The binder covers an exposed stretch of β-sheet and its adjoining loops on the target, a PAS domain-containing protein. This surface has aromatic and small side chains at its center and charged residues toward one edge. The binder, a 94-residue miniprotein, meets it with a sheet of its own. All structures and binding effects described here are computed, and no binder has been made or tested.

Target sequence: MGHRRVMRQKTSIEIFTYWEQLRGNADAPLRNLIQPSAVRHILPELFILELLPNDTPRFRLAGTAICSLMGREIRGESFAALWAGSQIDDPMRIATGVMTHVVPALINATGYSISGRHMAFEMVLMPLRSSGDVCDRLLGCLTPVAHTAWLGSERLEFLALDRSRLLYDRPARAAEQPSHPQPTDPIVPRDGARFGGLMRRVLNLKPGMHDSRAG

Starting binder sequence: MKEFKSKEEVKEAMKEEVKEVIEEVEKEDPGDKTFKAVVHINQEEGVAVVLMGIKKGKVKALFFESFSAGLTNEEINEKMKEIREKLKKVMKSF

A model of the two together, with the target as the first chain:
């Protein structure tokens, strides 16, 4: 609950709440517990980093909204490629630390276009375990603080880090635990089905799960 | 030394410093490179200074620094002086 007061964007809060539900009492969920159908409507703002053997975070998958913001496909690029070249050390250290210390983090960033326009962003980074002993992935979310027409017409050249903080260690107010009703799954448009299928493959989920079908 | 009554005054003064530095450097080296600066109040209520260099159609982030507008006037003036010198250095090496 303290982490919700520092997170302000609905997308950030939604994905972080989902991640917390999946991890339960563990420090991070197993990556195969993530069901893209549960978060289909925000998949375009999500990404997955993997930790390479030299402790370098790299994009394993990036949502279409993120690629549109940057004006290119970013799958396979280093996480450093998002950031101003004079400022890559801190974002890289934060992302590596999220996976090596198994602790979520929040970044406040500003994106800049060539014409000098700028937009504030919220980025949440959440560790994912490949096994009980291995945390070499993270689930990320990048969302703008406000909506503006120019984000669709001008690409961001880079992000700059404004502030970061760790989200671990502050237990939610335990007496305020939400109930967990079993929702009736609505019929959902298939717009994110291709990305959902790619997300399942990256997360090593079994075939046959369709996020457009109630479970 | 300049006296500031608000973060907006600090921002505007920083904008003028950056403009002056760019004009100075471009006069001394009128090559095929250009500079674009952004000075704004960020989400942390600090004054952010960003410099981009544009050369051969490519954009590079040359400088990024922010500072609190809640610093004392003396501290703000010192910070602006430091930023001016850092900007000159990165622009000349670009």
């Amino acid at each position: 609950m303290g982490h919700r007061r520092v997170m302000r964007q609905k997308t950030s809060i939604e994905i972080f709440t989902y991640w917390e539900q999946l991890r339960g009492n563990a420090d991070a969920p197993l990556r195969n517990l993530i069901q893209p159908s549960a978060v289909r409507h925000i998949l375009p703002e999500l990404f997955i980093l993997e930790l390479l053997p030299n402790d370098t975070p790299r994009f394993r998958l990036a949502g279409t909204a993120i690629c549109s913001l940057m004006g290119r496909e970013i799958r396979g690029e280093s996480f450093a490629a998002l950031w101003a070249g004079s400022q890559i050390d801190d974002p890289m250290r934060i992302a590596t630390g999220v996976m090596t210390h198994v602790v979520p983090a929040l970044i406040n960033a500003t994106g800049y276009s060539i014409s000098g326009r700028h937009m504030a962003f919220e980025m949440v980074l959440m560790p994912l375990r490949s096994s009980g002993d291995v945390c070499d992935r993270l689930l990320g979310c990048l969302t703008p603080v406000a909506h503006t027409a120019w984000l669709g017409s001008e690409r961001l050249e880079f992000l700059a880090l404004d502030r970061s903080r760790l989200l671990y260690d502050r237990p939610a107010r335990a007496a305020e635990q939400p109930s967990h009703p079993q929702p009736t799954d609505p019929i959902v448009p298939r717009d994110g089905a291709r990305f959902g299928g790619l997300m399942r493959r990256v997360l090593n989920l079994k075939p046959g799960m369709h996020d457009s079908r109630a479970g | 030394m300049k006296e500031f009554k608000s973060k907006e005054e600090v921002k505007e003064a920083m904008k003028e410093e950056v403009k002056e530095v760019i004009e100075e450097v471009e006069k001394e080296d009128p090559g095929d490179k250009t500079f674009k600066a952004v000075v704004h109040i960020n989400q942390e209520e600090g004054v952010a200074v960003v410099l981009m260099g544009i050369k051969k159609g490519k954009v590079k982030a040359l400088f990024f620094e922010s500072f609190s507008a809640g610093l004392t006037n003396e501290e703000i003036n010192e910070k602006m002086k430091e930023i001016r010198e850092k900007l000159k250095k990165v622009m000349k090496s670009f």

Each variant is built on the best design so far, called the incumbent, and is compared with it. The starting binder holds that place first, and all changes are to binder residues.

The first variant combines A48Q and M52F, both on the binder's second strand. A48 only grazes target Y112, while M52 rests against target F158. With these changes introduced, the predicted affinity falls. Q48 packs against Y112, and F52 spreads over target S113, I114, E157 and F158. However, the binder shifts on the target, and among the contacts lost is the hydrogen bond from binder H40 to Y112. The larger side chains may gain local contact at the expense of the overall fit.

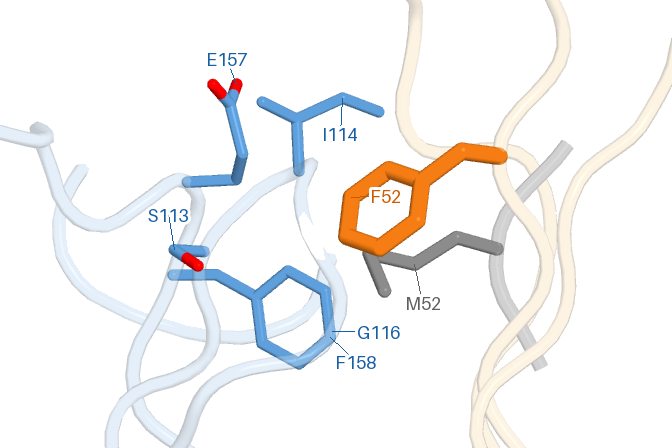
M52F near target S113, I114, E157 and F158, with the old side chain in gray, the new one in orange and target residues in blue. Here and below, any dashes link polar atoms that lie close in one sampled model; the text counts only contacts that most of the models share.

The next variant pairs M52F with F64G. M52 contacts target F158, and F64, on the third strand, lies against target Q87 and A160. Binding drops, according to the model. F52 again reaches a wider patch, now including target Y112, and the G64 backbone hydrogen-bonds to target S86 and Q87. These bonds may not repay the loss of an aromatic ring, particularly as glycine tends to destabilize strands. M52F is common to both setbacks so far, but is not examined alone.

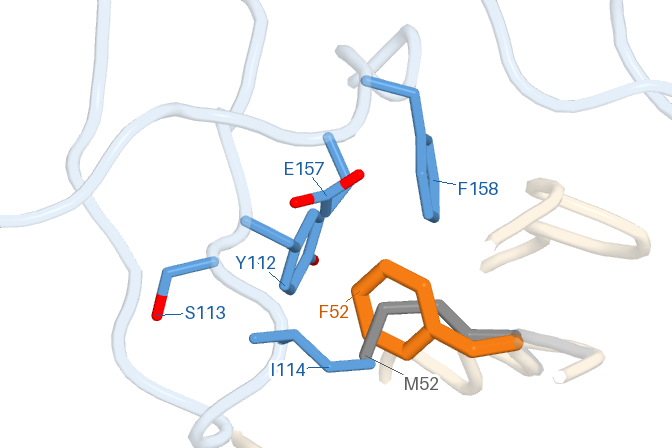
M52F with target Y112, S113, I114, E157 and F158, the old binder laid onto the new pose.

H40F and A48L alter neighboring strands. H40, on the first strand, hydrogen-bonds to target Y112 and packs against both it and target H118; A48 sits at the fringe of Y112. Compared with the incumbent, this variant is predicted to bind far worse. The model cannot place the binder reliably, so new contacts cannot be assigned. Phenylalanine keeps a ring but cannot form the hydrogen bond, and leucine may crowd the same tyrosine.

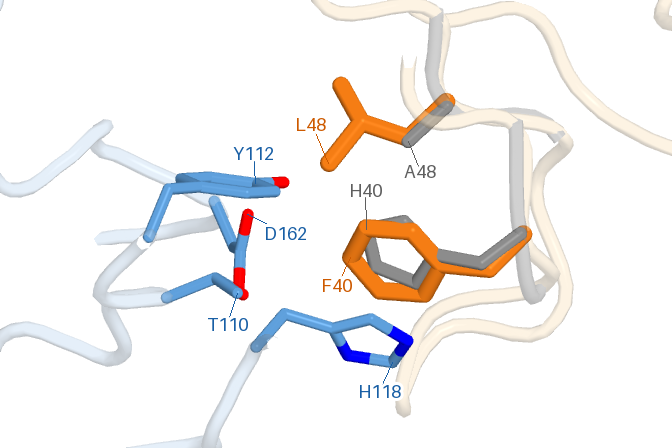
H40F and A48L laid onto the earlier design's pose, near target T110, Y112, H118 and D162.

Another variant carries K36D, H40W and A48V. K36, on the first strand, donates a hydrogen bond to the backbone of target S115, while H40 and A48 flank target Y112. In the prediction, this set greatly underperforms the incumbent. No dependable binding geometry emerges. Aspartate is short and cannot normally donate a hydrogen bond, and tryptophan needs much more room than histidine, so either could be responsible, as could the added bulk at 48.

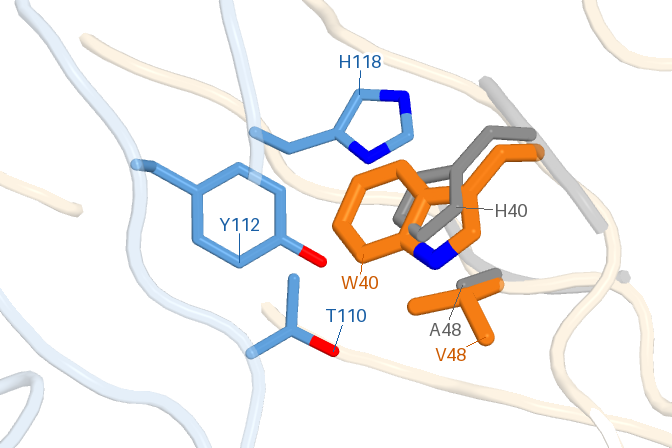
H40W and A48V laid onto the earlier design's pose, near target T110, Y112 and H118.

V38K, H40M and F64Y follow. V38, on the first strand, sits against target Y112 and G116, H40 engages target Y112 and H118, and F64 covers target Q87 and A160. The computed result is a large regression from the incumbent. The placement of the binder is again uncertain. Lysine puts a charge at a nonpolar contact, methionine gives up the histidine's ring and polar atoms, and tyrosine adds a hydroxyl that may not fit. Every replacement of H40 accompanies a severe predicted loss, which suggests that it matters, although other changes are always present.

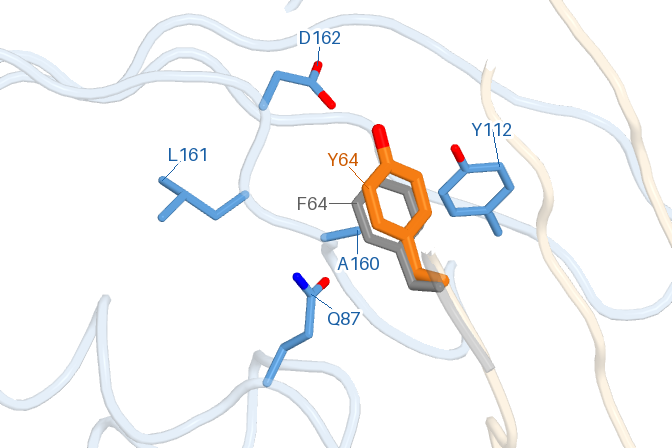
F64Y laid onto the earlier design's pose, near target Q87, Y112, A160 and D162.

A61Q is combined with S93K. A61, on the third strand, nestles against target A84 and F158, whereas S93, in the second helix, has no persistent contact with the target. With the pair introduced, the modelled affinity falls. Q61 keeps both contacts and adds a hydrogen bond to the backbone of target G85, and K93 stays off the interface. The contacts do not explain the loss, though a polar amide may be costly to bury where a methyl group suffices.

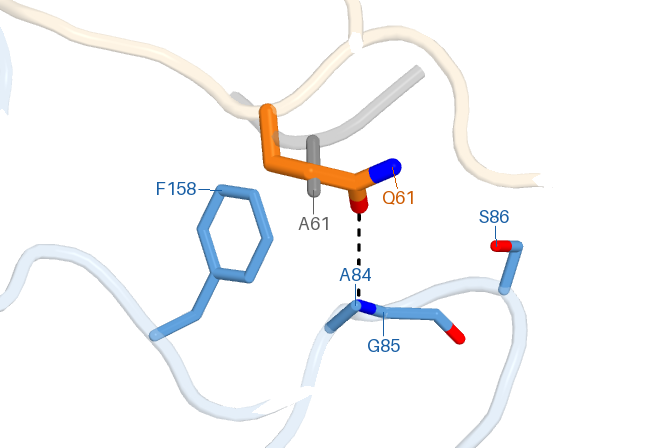
A61Q with target A84, G85, S86 and F158.

The next set is E44D, V50M and N73D. E44, in the loop after the first strand, forms a salt bridge with target R163. V50, on the second strand, touches target Y112 and F158, and N73, in the second helix, has no regular partner on the target. Binding rises, according to the model, and this variant becomes the incumbent with all three changes. D44 keeps the salt bridge, M50 contacts the same aromatic residues, and D73 remains uninvolved. Binder F64 now also reaches Y112. A longer, flexible nonpolar side chain at 50 plausibly fills the space by the rings better, but the variant does not isolate this effect.

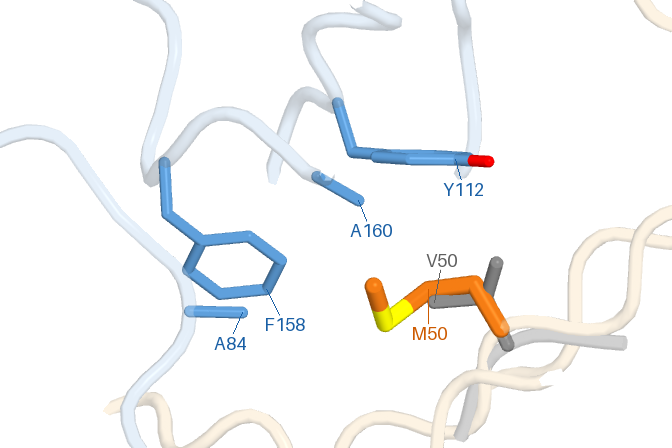
V50M with target A84, Y112, F158 and A160.

Q43R and M50K are applied to this new incumbent. In it, the loop residue Q43 lies against target A120, and M50 against target Y112 and F158. Set against the incumbent, the variant is judged far worse in predicted binding. It yields no trustworthy model of the complex. Lysine is similar to methionine in length, but burying its charge in this aromatic patch is probably expensive. The part played by R43 cannot be read from this pair.

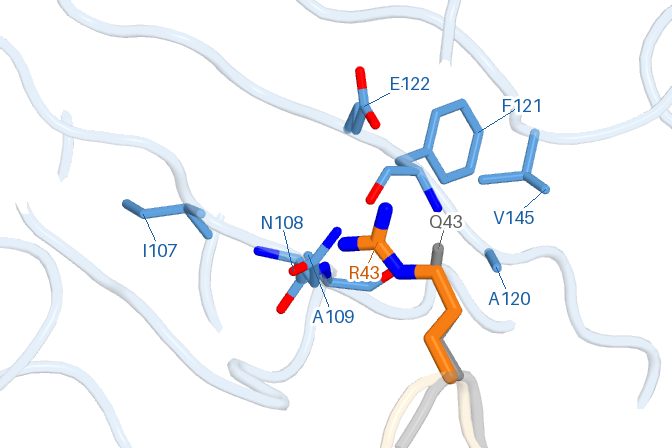
Q43R laid onto the earlier design's pose, near target N108, A120, E122 and V145.

K36M is paired with M50G. In the incumbent, K36 rests on target G116, while M50 covers target Y112 and F158. This set is predicted to underperform the incumbent by a wide margin. M36 still lies along target S115 and G116, but G50 makes no sustained contact. Removing the side chain at 50 probably leaves a gap over the aromatic patch and weakens the strand. The loss of charge at 36 may also contribute.

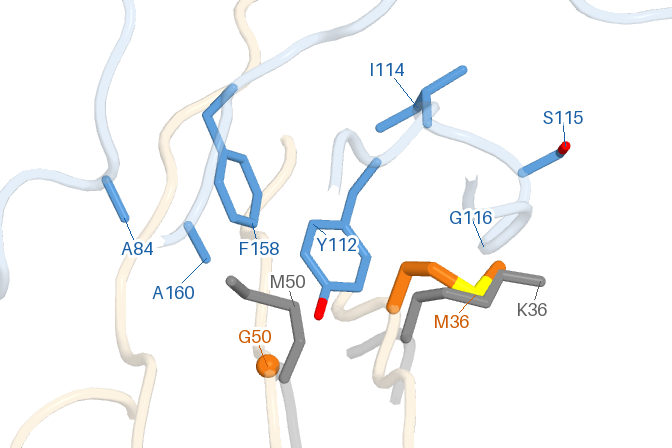
K36M and M50G with target Y112, I114, S115, G116 and F158.

A further variant contains K7L and D44E. K7, in the first helix, does not engage the target, and D44 pairs with target R163. The prediction shows essentially no change from the incumbent, which is retained. L7 is likewise off the interface, and E44 forms the same salt bridge. Either acid appears to serve here. Since this restores the original glutamate at no evident cost, V50M is the more likely source of the earlier gain, although N73D is not excluded.

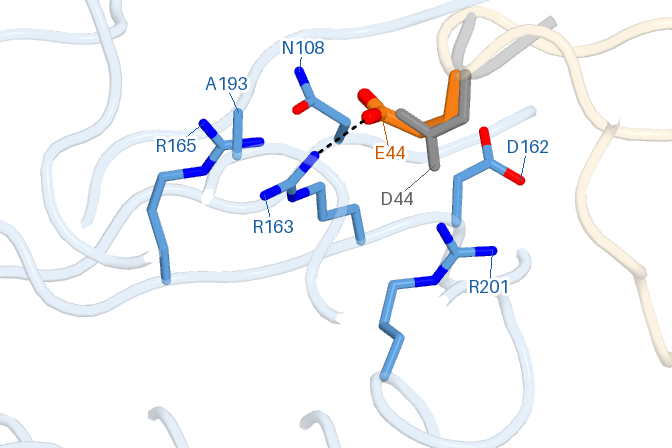
D44E with target N108, D162, R163 and R165.

K7P is combined with Q43E. K7 lies outside the interface, and Q43 touches target A120. With both introduced, the predicted affinity holds roughly steady, and neither change is kept. P7 makes no lasting contact, and E43 rests on A120 much as glutamine does. The acid finds no salt-bridge partner, and the result suggests that the glutamine amide is not essential.

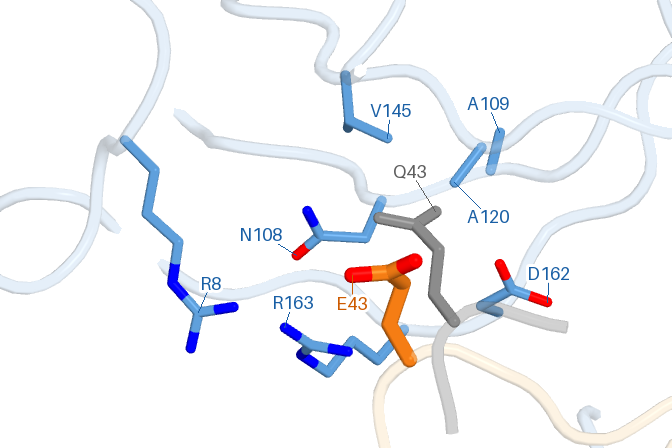
Q43E with target R8, N108, A120, V145 and R163.

K36Y, D44Q and F63R affect separate parts of the binder. K36 contacts target G116, D44 is salt-bridged to target R163, and F63, on the third strand, just brushes target S86. Binding drops sharply, according to the model. No binding mode is predicted with confidence. Glutamine forfeits the charge pairing, tyrosine puts a bulky ring against a target loop, and losing F63 could disturb the binder's own packing. These effects cannot be separated.

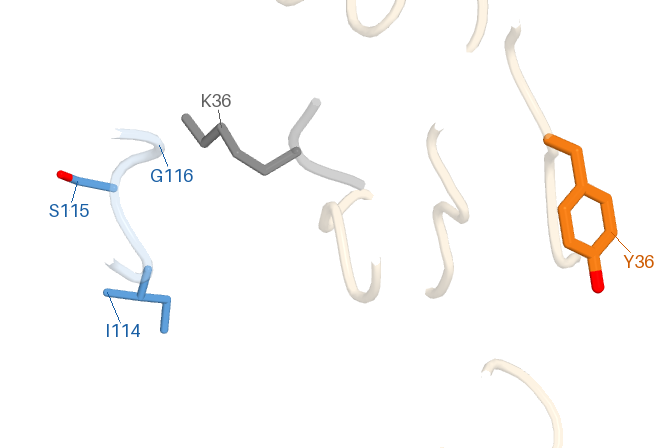
K36Y laid onto the earlier design's pose, near target I114, S115 and G116.

K36D, Q43R and A61E are then examined together. K36 touches target G116, Q43 touches target A120, and A61 fits against target A84 and F158. Relative to the incumbent, predicted binding is much worse. The model does not settle on a position for the binder. K36D has now appeared in two severe losses, and E61 places a charge at a nonpolar site where glutamine already accompanies a decline. Both are plausible causes, and the role of R43 remains open.

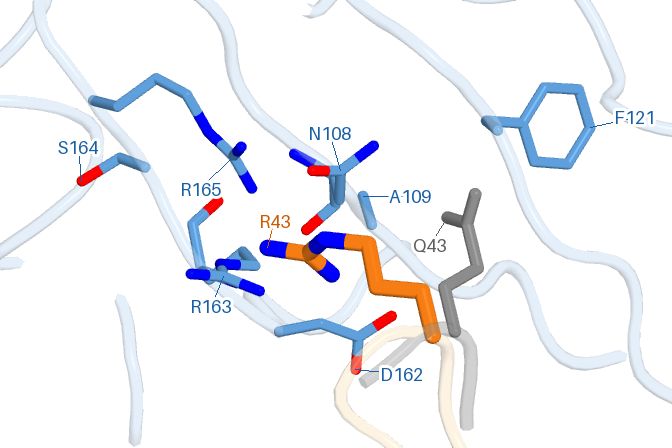
Q43R laid onto the earlier design's pose, near target N108, A109, D162 and R163.

The next variant has K36R and Q43R, replacing the side chains that rest on target G116 and A120, respectively. This pair is predicted to outperform the incumbent and takes its place. R36 hydrogen-bonds to the backbone of target I114 and lies along target S115 and G116. R43 forms a salt bridge with target E122 and packs against target V145 and R8, despite the like charge of R8. Binder D44 loses its salt bridge to target R163 but gains a hydrogen bond to target N108. Arginine's reach and multiple hydrogen-bond donors probably suit both edges of the site, though the credit cannot be divided. The earlier losses with Q43R therefore more likely stem from the changes that accompany it.

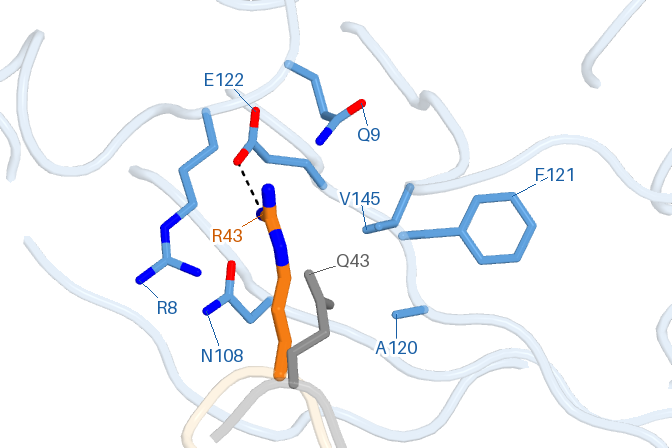
Q43R with target R8, A120, E122 and V145.

D44G is paired with K79R. In the current incumbent, D44 hydrogen-bonds to target N108, lies against target R163 and forms a salt bridge with target R165. K79, in the second helix, has no stable target contact. The computed outcome is a regression from the incumbent. Neither G44 nor R79 engages the target consistently, and binder R36 and H40 lose their packing on target G116 and T110, respectively. Removing the carboxylate, and making the loop more flexible, probably releases an anchor at the charged edge.

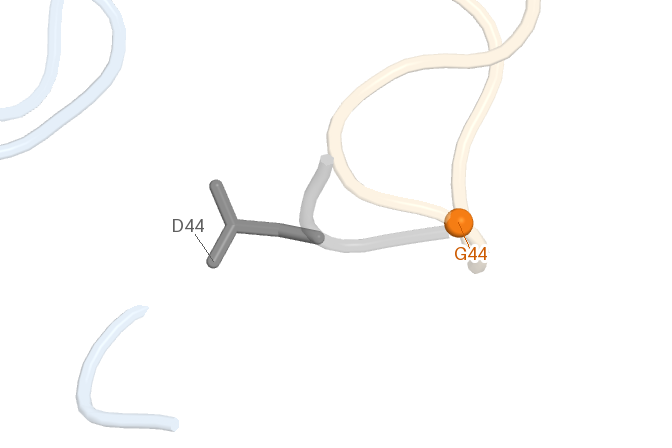
D44G, with the old binder laid onto the new pose and no target residue close enough to be drawn.

The best design overall carries K36R, Q43R, E44D, V50M and N73D. It is predicted to bind better than the starting binder, and its interface is modelled with confidence.

Final binder sequence: MKEFKSKEEVKEAMKEEVKEVIEEVEKEDPGDKTFRAVVHINRDEGVAVMLMGIKKGKVKALFFESFSAGLTDEEINEKMKEIREKLKKVMKSF

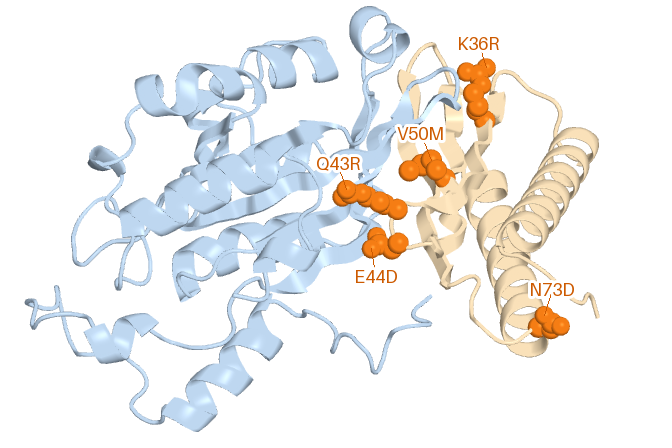
The whole final complex, with the target in pale blue, the binder in pale orange and side chains that differ from the start as orange spheres.

The predictions favor a close, largely nonpolar fit over target Y112 and F158. Binder M50 contacts both rings, supported by V38, M52, a small A61 and an aromatic F64, while H40 supplies a hydrogen bond to Y112. Binder I54 and V59 extend the packing to target I114. At the edges, the predictions favor arginine at binder position 36 for the backbone around target I114, arginine at 43 for target E122, and an acid at 44 near target N108, R163 and R165.

Predicted binding suffers in variants that put charged or polar side chains at binder positions 38, 50 or 61, enlarge 48 or 52, replace H40, put an acid at 36, or place glycine at 44, 50 or 64. Because these changes always come in combination, each caution is an inference. Additional contacts alone do not ensure a predicted gain; the target appears to want an undisturbed aromatic center with complementary polar groups at its rim.